The surface this nanobody covers on Csm2, a CRISPR system Cms protein from Pseudomonadota, is mostly a helix near the C-terminus and the tail that follows it, with exposed hydrophobic side chains bordered by charged ones. All structures and outcomes here come from a prediction model, so real binding may differ.

The target: MSYSNTNTSSSPVEWTVTLKLDPPLAGDLFSTQAERAARKCRSSKTENKSTQIRRFYDELVLWHEQVKTAPDPKAKFREIEPYLQMLRAKAAYARARKLIDENFRVLVNALLDGIKDPASLENGKLFFEAFLGFRKFLEMNEK

The starting nanobody: EVQLVESGGGVVQPGGSLRLSCVASRINFRLRFMAWYRQTPGNQRDWLATIAPSGRTGYADSVKGRFTVSRDNAKNTVYLQMNSLRPEDTALYYCRDLVRDYWGQGTLVTVSS

In silico complex, binder last:
């Protein structure tokens, strides 16, 4: 039981997360860390539906593919980086419309904070894939 | 092109066992969540088992205790060991990459005397 009337702003902000996507990678980046994120970002009746979450993943994949296949991936990353960073605004918009929850918005920002070059972009994509996998795993095996 | 190829299906008597294999190509298999499903004619595919990259598993109630999913990352292969088979286990069995939503073509298991 909490007594919010004794404190005008005692809401725990929450979940904070930092993702280190540049080598050397933590051994649990794609396991424990991804599962923890998946537990924080479960679907509700109205928020974090798989279709909403997947839109962010699909855009990340799009940028990763352009960088990966470019003749000069570093130059291409610098070119596309401002557009990749627009995912922050898209997450804020989706949050304002209650299509995603605050935890997923925080995760998107942490992911983008960790992406600084072609290698960390690839690792960010792999993290998101693990995150989606744990979301489905939990959905199938836990309520 | 990602390919998932199931094998090991066949005809077995009630109470028997079969081991299914699913070989994956052109994916980073060790990072993938893999699953087994089955389908009978006129019905949707039913989830049976999932295996995480770490080897952690989960099962549908209908097969828990009889079916075991495992993986061999060196061979890019996921397995389904099916024991104590029953006539109602007769179906086309599929493996699936959960995140990328790739499916194999299926392998037929028939349990009959």
């Amino acid at each position: 039981m909490s007594y919010s009337n004794t404190n005008t702003s005692s809401s725990p902000v929450e979940w904070t997360v930092t993702l280190k996507l540049d080598p050397p990678l933590a051994g649990d980046l794609f396991s424990t860390q991804a599962e923890r994120a998946a537990r924080k970002c479960r679907s509700s009746k109205t928020e974090n539906k798989s279709t909403q979450i997947r839109r962010f993943y699909d855009e990340l994949v799009l940028w990763h593919e352009q960088v990966k296949t470019a003749p000069d991936p570093k130059a291409k990353f610098r070119e596309i980086e401002p557009y990749l960073q627009m995912l922050r605004a898209k997450a804020a918009y989706a949050r304002a419309r209650k299509l995603i929850d605050e935890n997923f918005r925080v995760l998107v920002n942490a992911l983008l904070d960790g992406i600084k070059d072609p290698a960390s972009l690839e690792n960010g994509k792999l993290f998101f894939e693990a995150f989606l996998g744990f979301r489905k795993f939990l959905e199938m095996n836990e309520k | 092109e990602v390919q998932l190829v199931e094998s090991g299906g066949g005809v077995v008597q009630p109470g028997g066992s079969l081991r299914l294999s699913c070989v994956a190509s052109r994916i980073n298999f060790r990072l993938r969540f893999m699953a087994w499903y089955r389908q009978t004619p006129g019905n949707q595919r039913d989830w049976l088992a999932t295996i995480a990259p770490s080897g952690r598993t989960g099962y549908a109630d209908s097969v828990k205790g009889r079916f075991t999913v495992s993986r061999d990352n060196a061979k890019n292969t996921v397995y389904l060991q099916m024991n104590s088979l029953r006539p109602e286990d007769t179906a086309l069995y599929y493996c699936r990459d959960l995140v990328r939503d790739y499916w194999g073509q299926g392998t037929l298991v028939t349990v009959s005397s």

Numbering is sequential along each chain, with no antibody scheme. Each round modifies the best design so far, which I'll call the parent sequence.

Round 1 is G58K in CDR2, and computationally it binds more favorably than the parent sequence. Gly58 only grazes the target's Phe137 and Asn141. The lysine lies against Phe137 and Met140, hydrogen-bonds to the backbone of Phe137, Leu138 and Met140, and forms a salt bridge with Glu142. An amine probably suits the end of this helix, where backbone carbonyls lack partners. The binder's Thr50 also gains contact with Met140, while its Tyr59 and Asp61 gain hydrogen bonds to Asn141. G58K is carried forward.

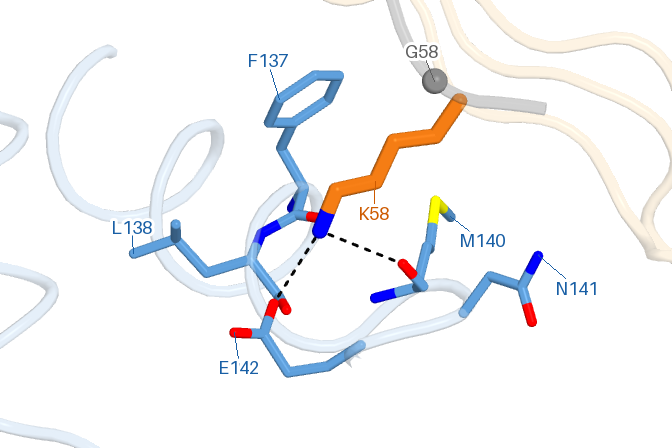
G58K (old side chain gray, new orange) with target residues in blue, including Phe137, Met140 and Glu142. Throughout, dashed lines are the polar contacts of just the one model drawn; some don't hold up in repeat predictions, and the text doesn't count them.

Round 2 pairs F33L in CDR1 with T57L in CDR2, which is predicted to weaken the interaction greatly. In the parent sequence, Phe33 rests on the target's Gly133, Phe134 and Phe137, whereas Thr57 hardly reaches Phe137. The model cannot place the variant reliably. Losing the ring is the likelier cause, but this round cannot separate the two substitutions.

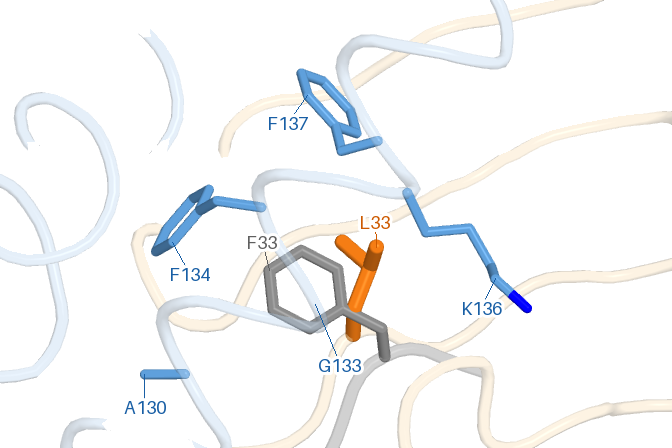
F33L beside the target's Gly133, Phe134 and Phe137.

Round 3 gives us V99E in CDR3, which falls far short of the parent sequence in modelled binding. Val99 sits against the target's Glu129 and Leu132, and its backbone hydrogen-bonds to Arg54. No dependable pose emerges with glutamate, plausibly because it puts a negative charge beside Glu129 and covers Leu132 poorly.

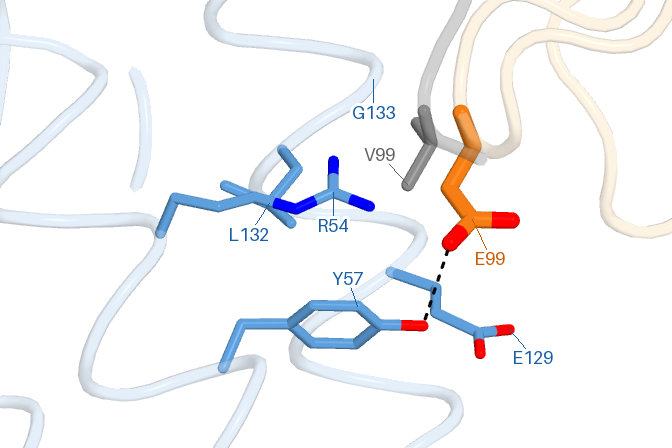
V99E with the target's Arg54, Glu129 and Leu132.

In round 4, the CDR2 substitutions T50L and K58F sharply reduce predicted affinity. Leu50 keeps the target's Phe137 but loses Met140. Phe58 touches Phe137, Met140 and Asn141, yet a phenyl ring cannot reproduce lysine's hydrogen bonds or salt bridge. The binder's Tyr59 and Asp61 also lose Asn141, and its Leu98 loses Met140. I suspect the missing polar contacts, though T50L may contribute.

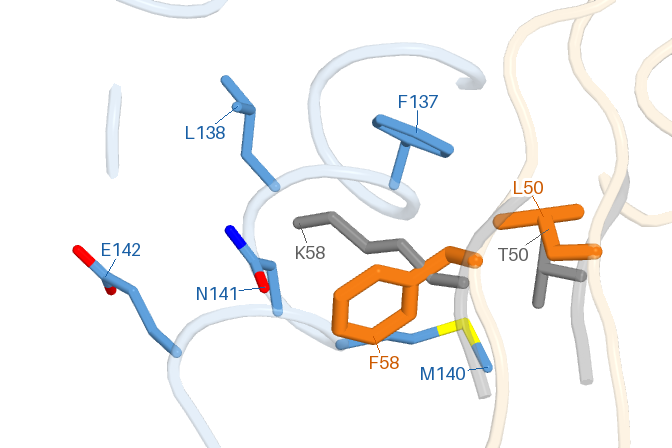
K58F and T50L near the target's Phe137, Met140, Asn141 and Glu142.

Round 5 combines F33Y with K58F, and the computed binding is far less favorable than the parent sequence's. There is no trustworthy pose to inspect. Tyrosine adds a hydroxyl where Phe33 meets the target's Gly133, Phe134 and Phe137, but the lysine's amine is gone too, so tyrosine cannot be judged separately.

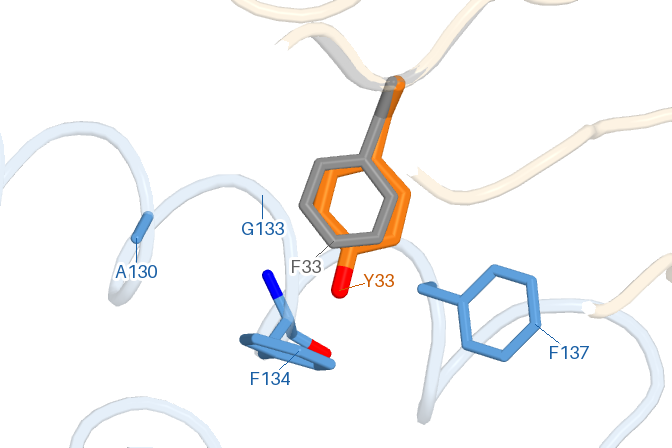
F33Y, laid onto the earlier design's pose, with the target's Gly133, Phe134 and Phe137.

Round 6 is Y59F in CDR2, and the thing to know is that it leaves the predicted interaction about where it was. Both residues hydrogen-bond to the target's Asn141 through their backbone, so the hydroxyl seems dispensable. The parent sequence keeps Tyr59.

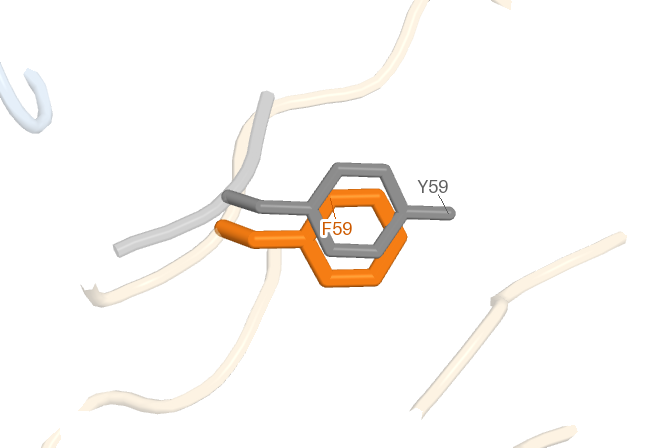
Y59F, with no target residue near enough to be drawn.

Round 7 brings F33Q, which badly underperforms the parent sequence in predicted binding. The model finds no convincing placement. A flexible, polar amide is presumably a poor replacement for a flat ring lying over the target's Gly133 and against its phenylalanines.

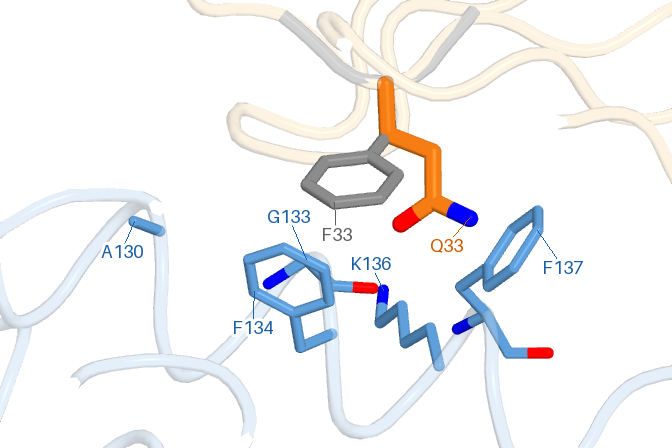
F33Q, superimposed on the earlier design's pose, near the target's Gly133, Phe134 and Phe137.

The F33W substitution in round 8 greatly reduces expected affinity. Tryptophan touches the same target residues as phenylalanine, namely Gly133, Phe134 and Phe137, so the contacts don't explain the drop. The larger ring may simply fit less well.

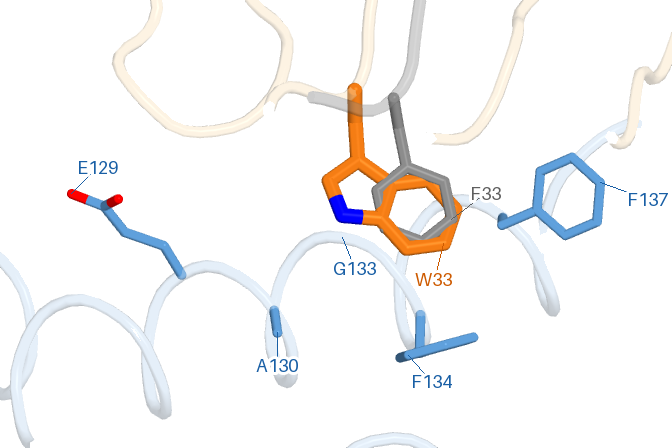
F33W against the target's Gly133, Phe134 and Phe137.

Round 9 is L31V in CDR1, and computationally it binds less favorably than the parent sequence. Leu31 only brushes the target's Leu126, and the shorter valine makes no consistent contact. Even that light hydrophobic touch may be useful.

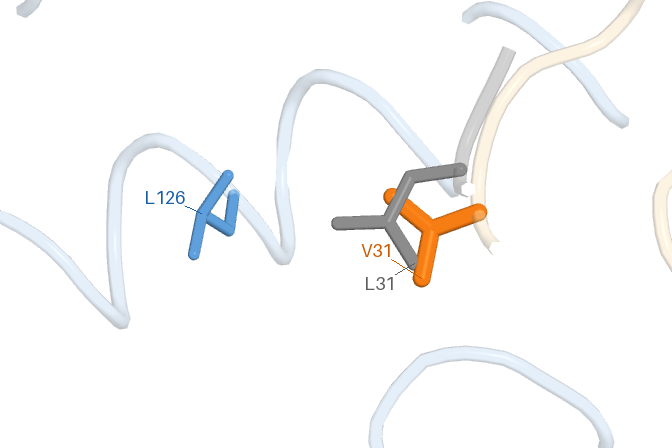
L31V and the target's Leu126.

Round 10 makes L98W and V99Q in CDR3, which together weaken the modelled interaction. The pose shifts, with Trp98 adding the target's Phe137 to leucine's contacts with Lys136 and Met140. Gln99 only skims Leu132 and Gly133, giving up valine's packing and its backbone bond to Arg54.

Elsewhere, the binder's Ala52 and Pro53 reach Phe134, and its Trp47 trades Asn141 for Glu142. Its Arg32 loses a salt bridge with Glu129, and its Tyr59 loses the bond to Asn141. The new packing apparently fails to repay these losses, and either substitution could be responsible.

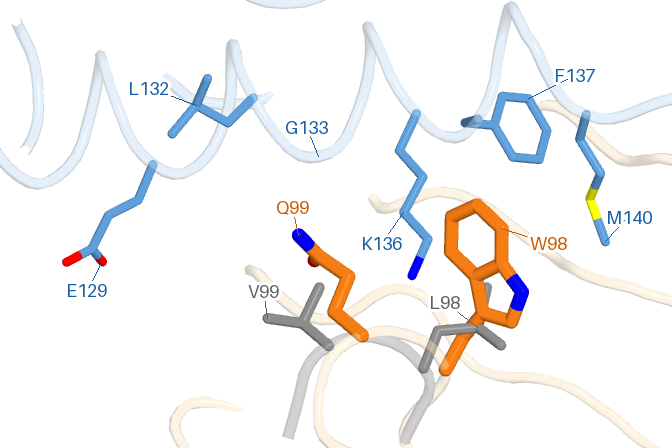
L98W and V99Q, with the old binder laid onto the new pose, among the target's Leu132, Lys136, Phe137 and Met140.

Round 11 has F33L alone, which trails the parent sequence by a wide margin in predicted binding. Again no reliable pose appears, so the round 2 result did not require T57L. Leucine is hydrophobic but presumably lacks the shape to cover the target's Gly133, Phe134 and Phe137.

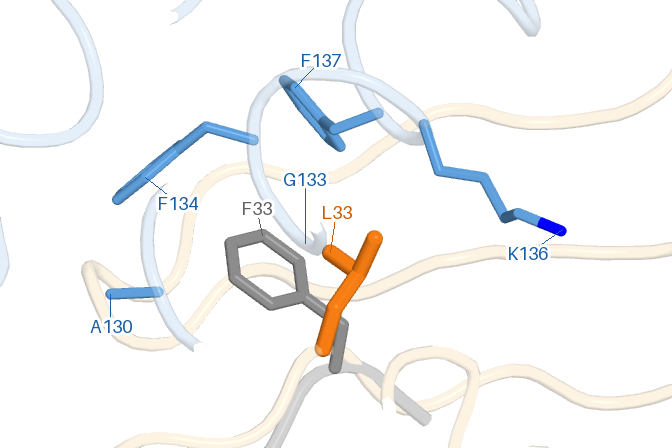
F33L with the target's Ala130, Gly133, Phe134 and Phe137.

In round 12, the CDR3 substitutions R100L and D101E enhance predicted affinity. Arg100 sat near the target's like-charged Lys125, while Leu100 lightly touches Tyr57 and Glu129. Asp101 had no stable contact, but glutamate, one carbon longer, forms a salt bridge with the target's Arg54. Relieved repulsion and the new ion pair could both help. Both substitutions join the parent sequence.

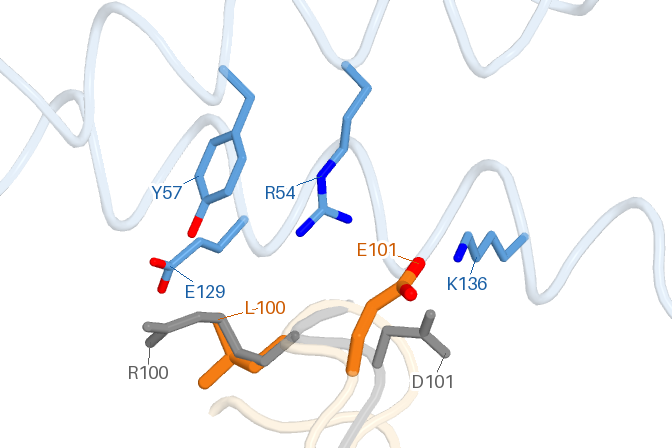
R100L and D101E with the target's Arg54, Tyr57, Glu129 and Lys136.

Round 13 combines R32S in CDR1 with A52V in CDR2, and computed binding compares favorably with the parent sequence. Ser32 gives up arginine's packing and salt bridge with the target's Glu129. Val52 reaches both Phe134 and Phe137, where alanine met only Phe137. The binder's Phe33 exchanges Phe137 for Ala130, and its Arg96 no longer sits close to the like-charged Lys136. Fuller coverage of the aromatic pair is a plausible explanation, though neither substitution is tested alone. Both are kept.

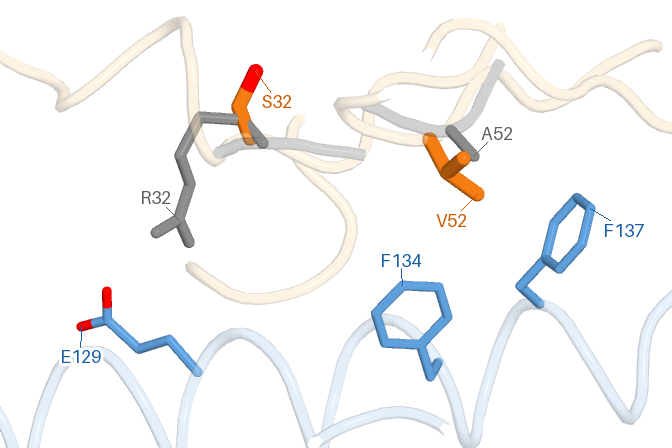
A52V and R32S with the target's Glu129, Phe134 and Phe137.

Round 14 pairs R56E in CDR2 with L100D in CDR3, and the predicted effect is a weaker interaction. Glu56 still lies on the target's Phe137 and avoids arginine's repulsion with Arg39, but the salt bridge with Glu35 becomes a meeting of like charges. Asp100, like leucine, makes only glancing contacts. The binder's Arg26 gains a salt bridge with Glu129, and its Leu98 a backbone bond to Lys136. The charge reversal is my main suspect, although L100D may share responsibility. The parent sequence is unchanged.

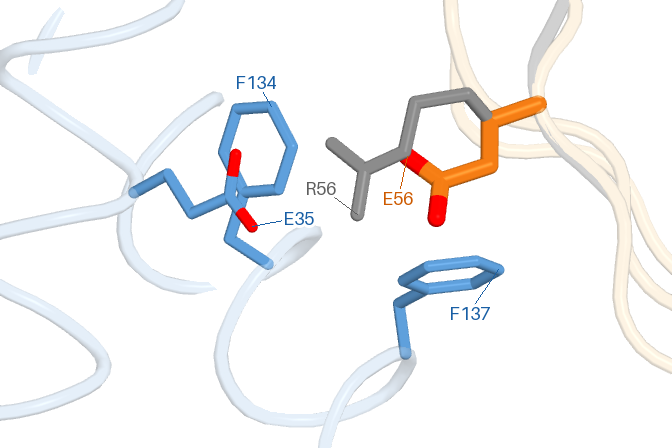
R56E with the target's Glu35, Phe134 and Phe137.

Round 15 gives us F33D, which performs far below the parent sequence in modelled binding. Phe33 now rests on the target's Ala130, Gly133 and Phe134, and the aspartate variant cannot be placed with confidence. A short, charged side chain would probably cover little of this nonpolar patch and be costly to bury.

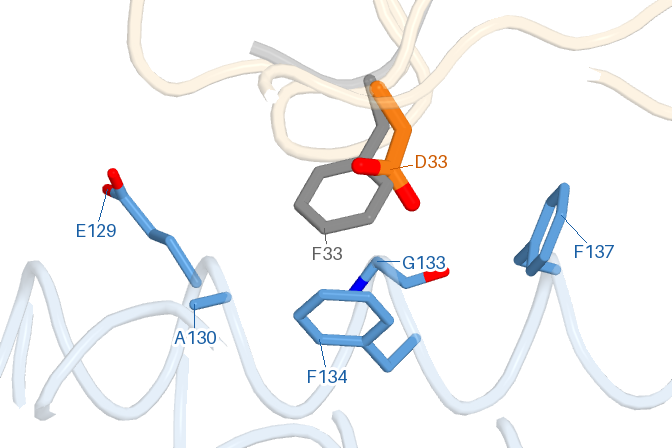
F33D, laid onto the earlier design's pose, near the target's Ala130, Gly133 and Phe134.

The best design overall is the one from round 13, carrying R32S, A52V, G58K, R100L and D101E. It has a confidently modelled interface and is predicted to bind far better than the starting nanobody.

Its sequence: EVQLVESGGGVVQPGGSLRLSCVASRINFRLSFMAWYRQTPGNQRDWLATIVPSGRTKYADSVKGRFTVSRDNAKNTVYLQMNSLRPEDTALYYCRDLVLEYWGQGTLVTVSS

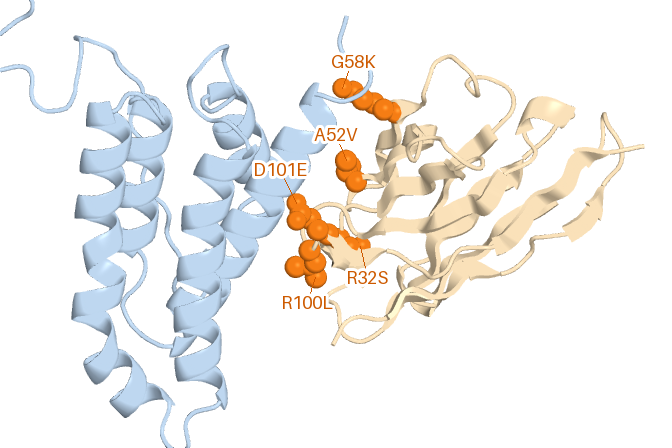
The whole final complex, with the target pale blue, the binder pale orange and side chains that differ from the start as orange spheres.

For this target, the predictions favor a closely fitted hydrophobic center. Keep the binder's Phe33 over the target's Ala130, Gly133 and Phe134, since smaller, larger, polar and charged replacements all fare much worse. Around it, they favor Val52 against Phe134 and Phe137, Val99 against Leu132, and Leu31 reaching Phe30 and Leu126. The binder's Trp47, Thr50 and Leu98 cover Met140.

At the edges, the predictions favor matched polar groups: the binder's Lys58 bonding to the backbone at the helix end, Arg56 facing Glu35, Glu101 pairing with Arg54 and Lys136, and Asp61 meeting Asn141 and Lys143. Position 59 accepts either tyrosine or phenylalanine, and a salt bridge from position 32 appears unnecessary.

They argue against an acid at binder position 99 or a shorter side chain at 31. Less certainly, because these were tested only in pairs, avoid an acid at 56, a ring at 58, and extra bulk at 98 combined with a polar residue at 99.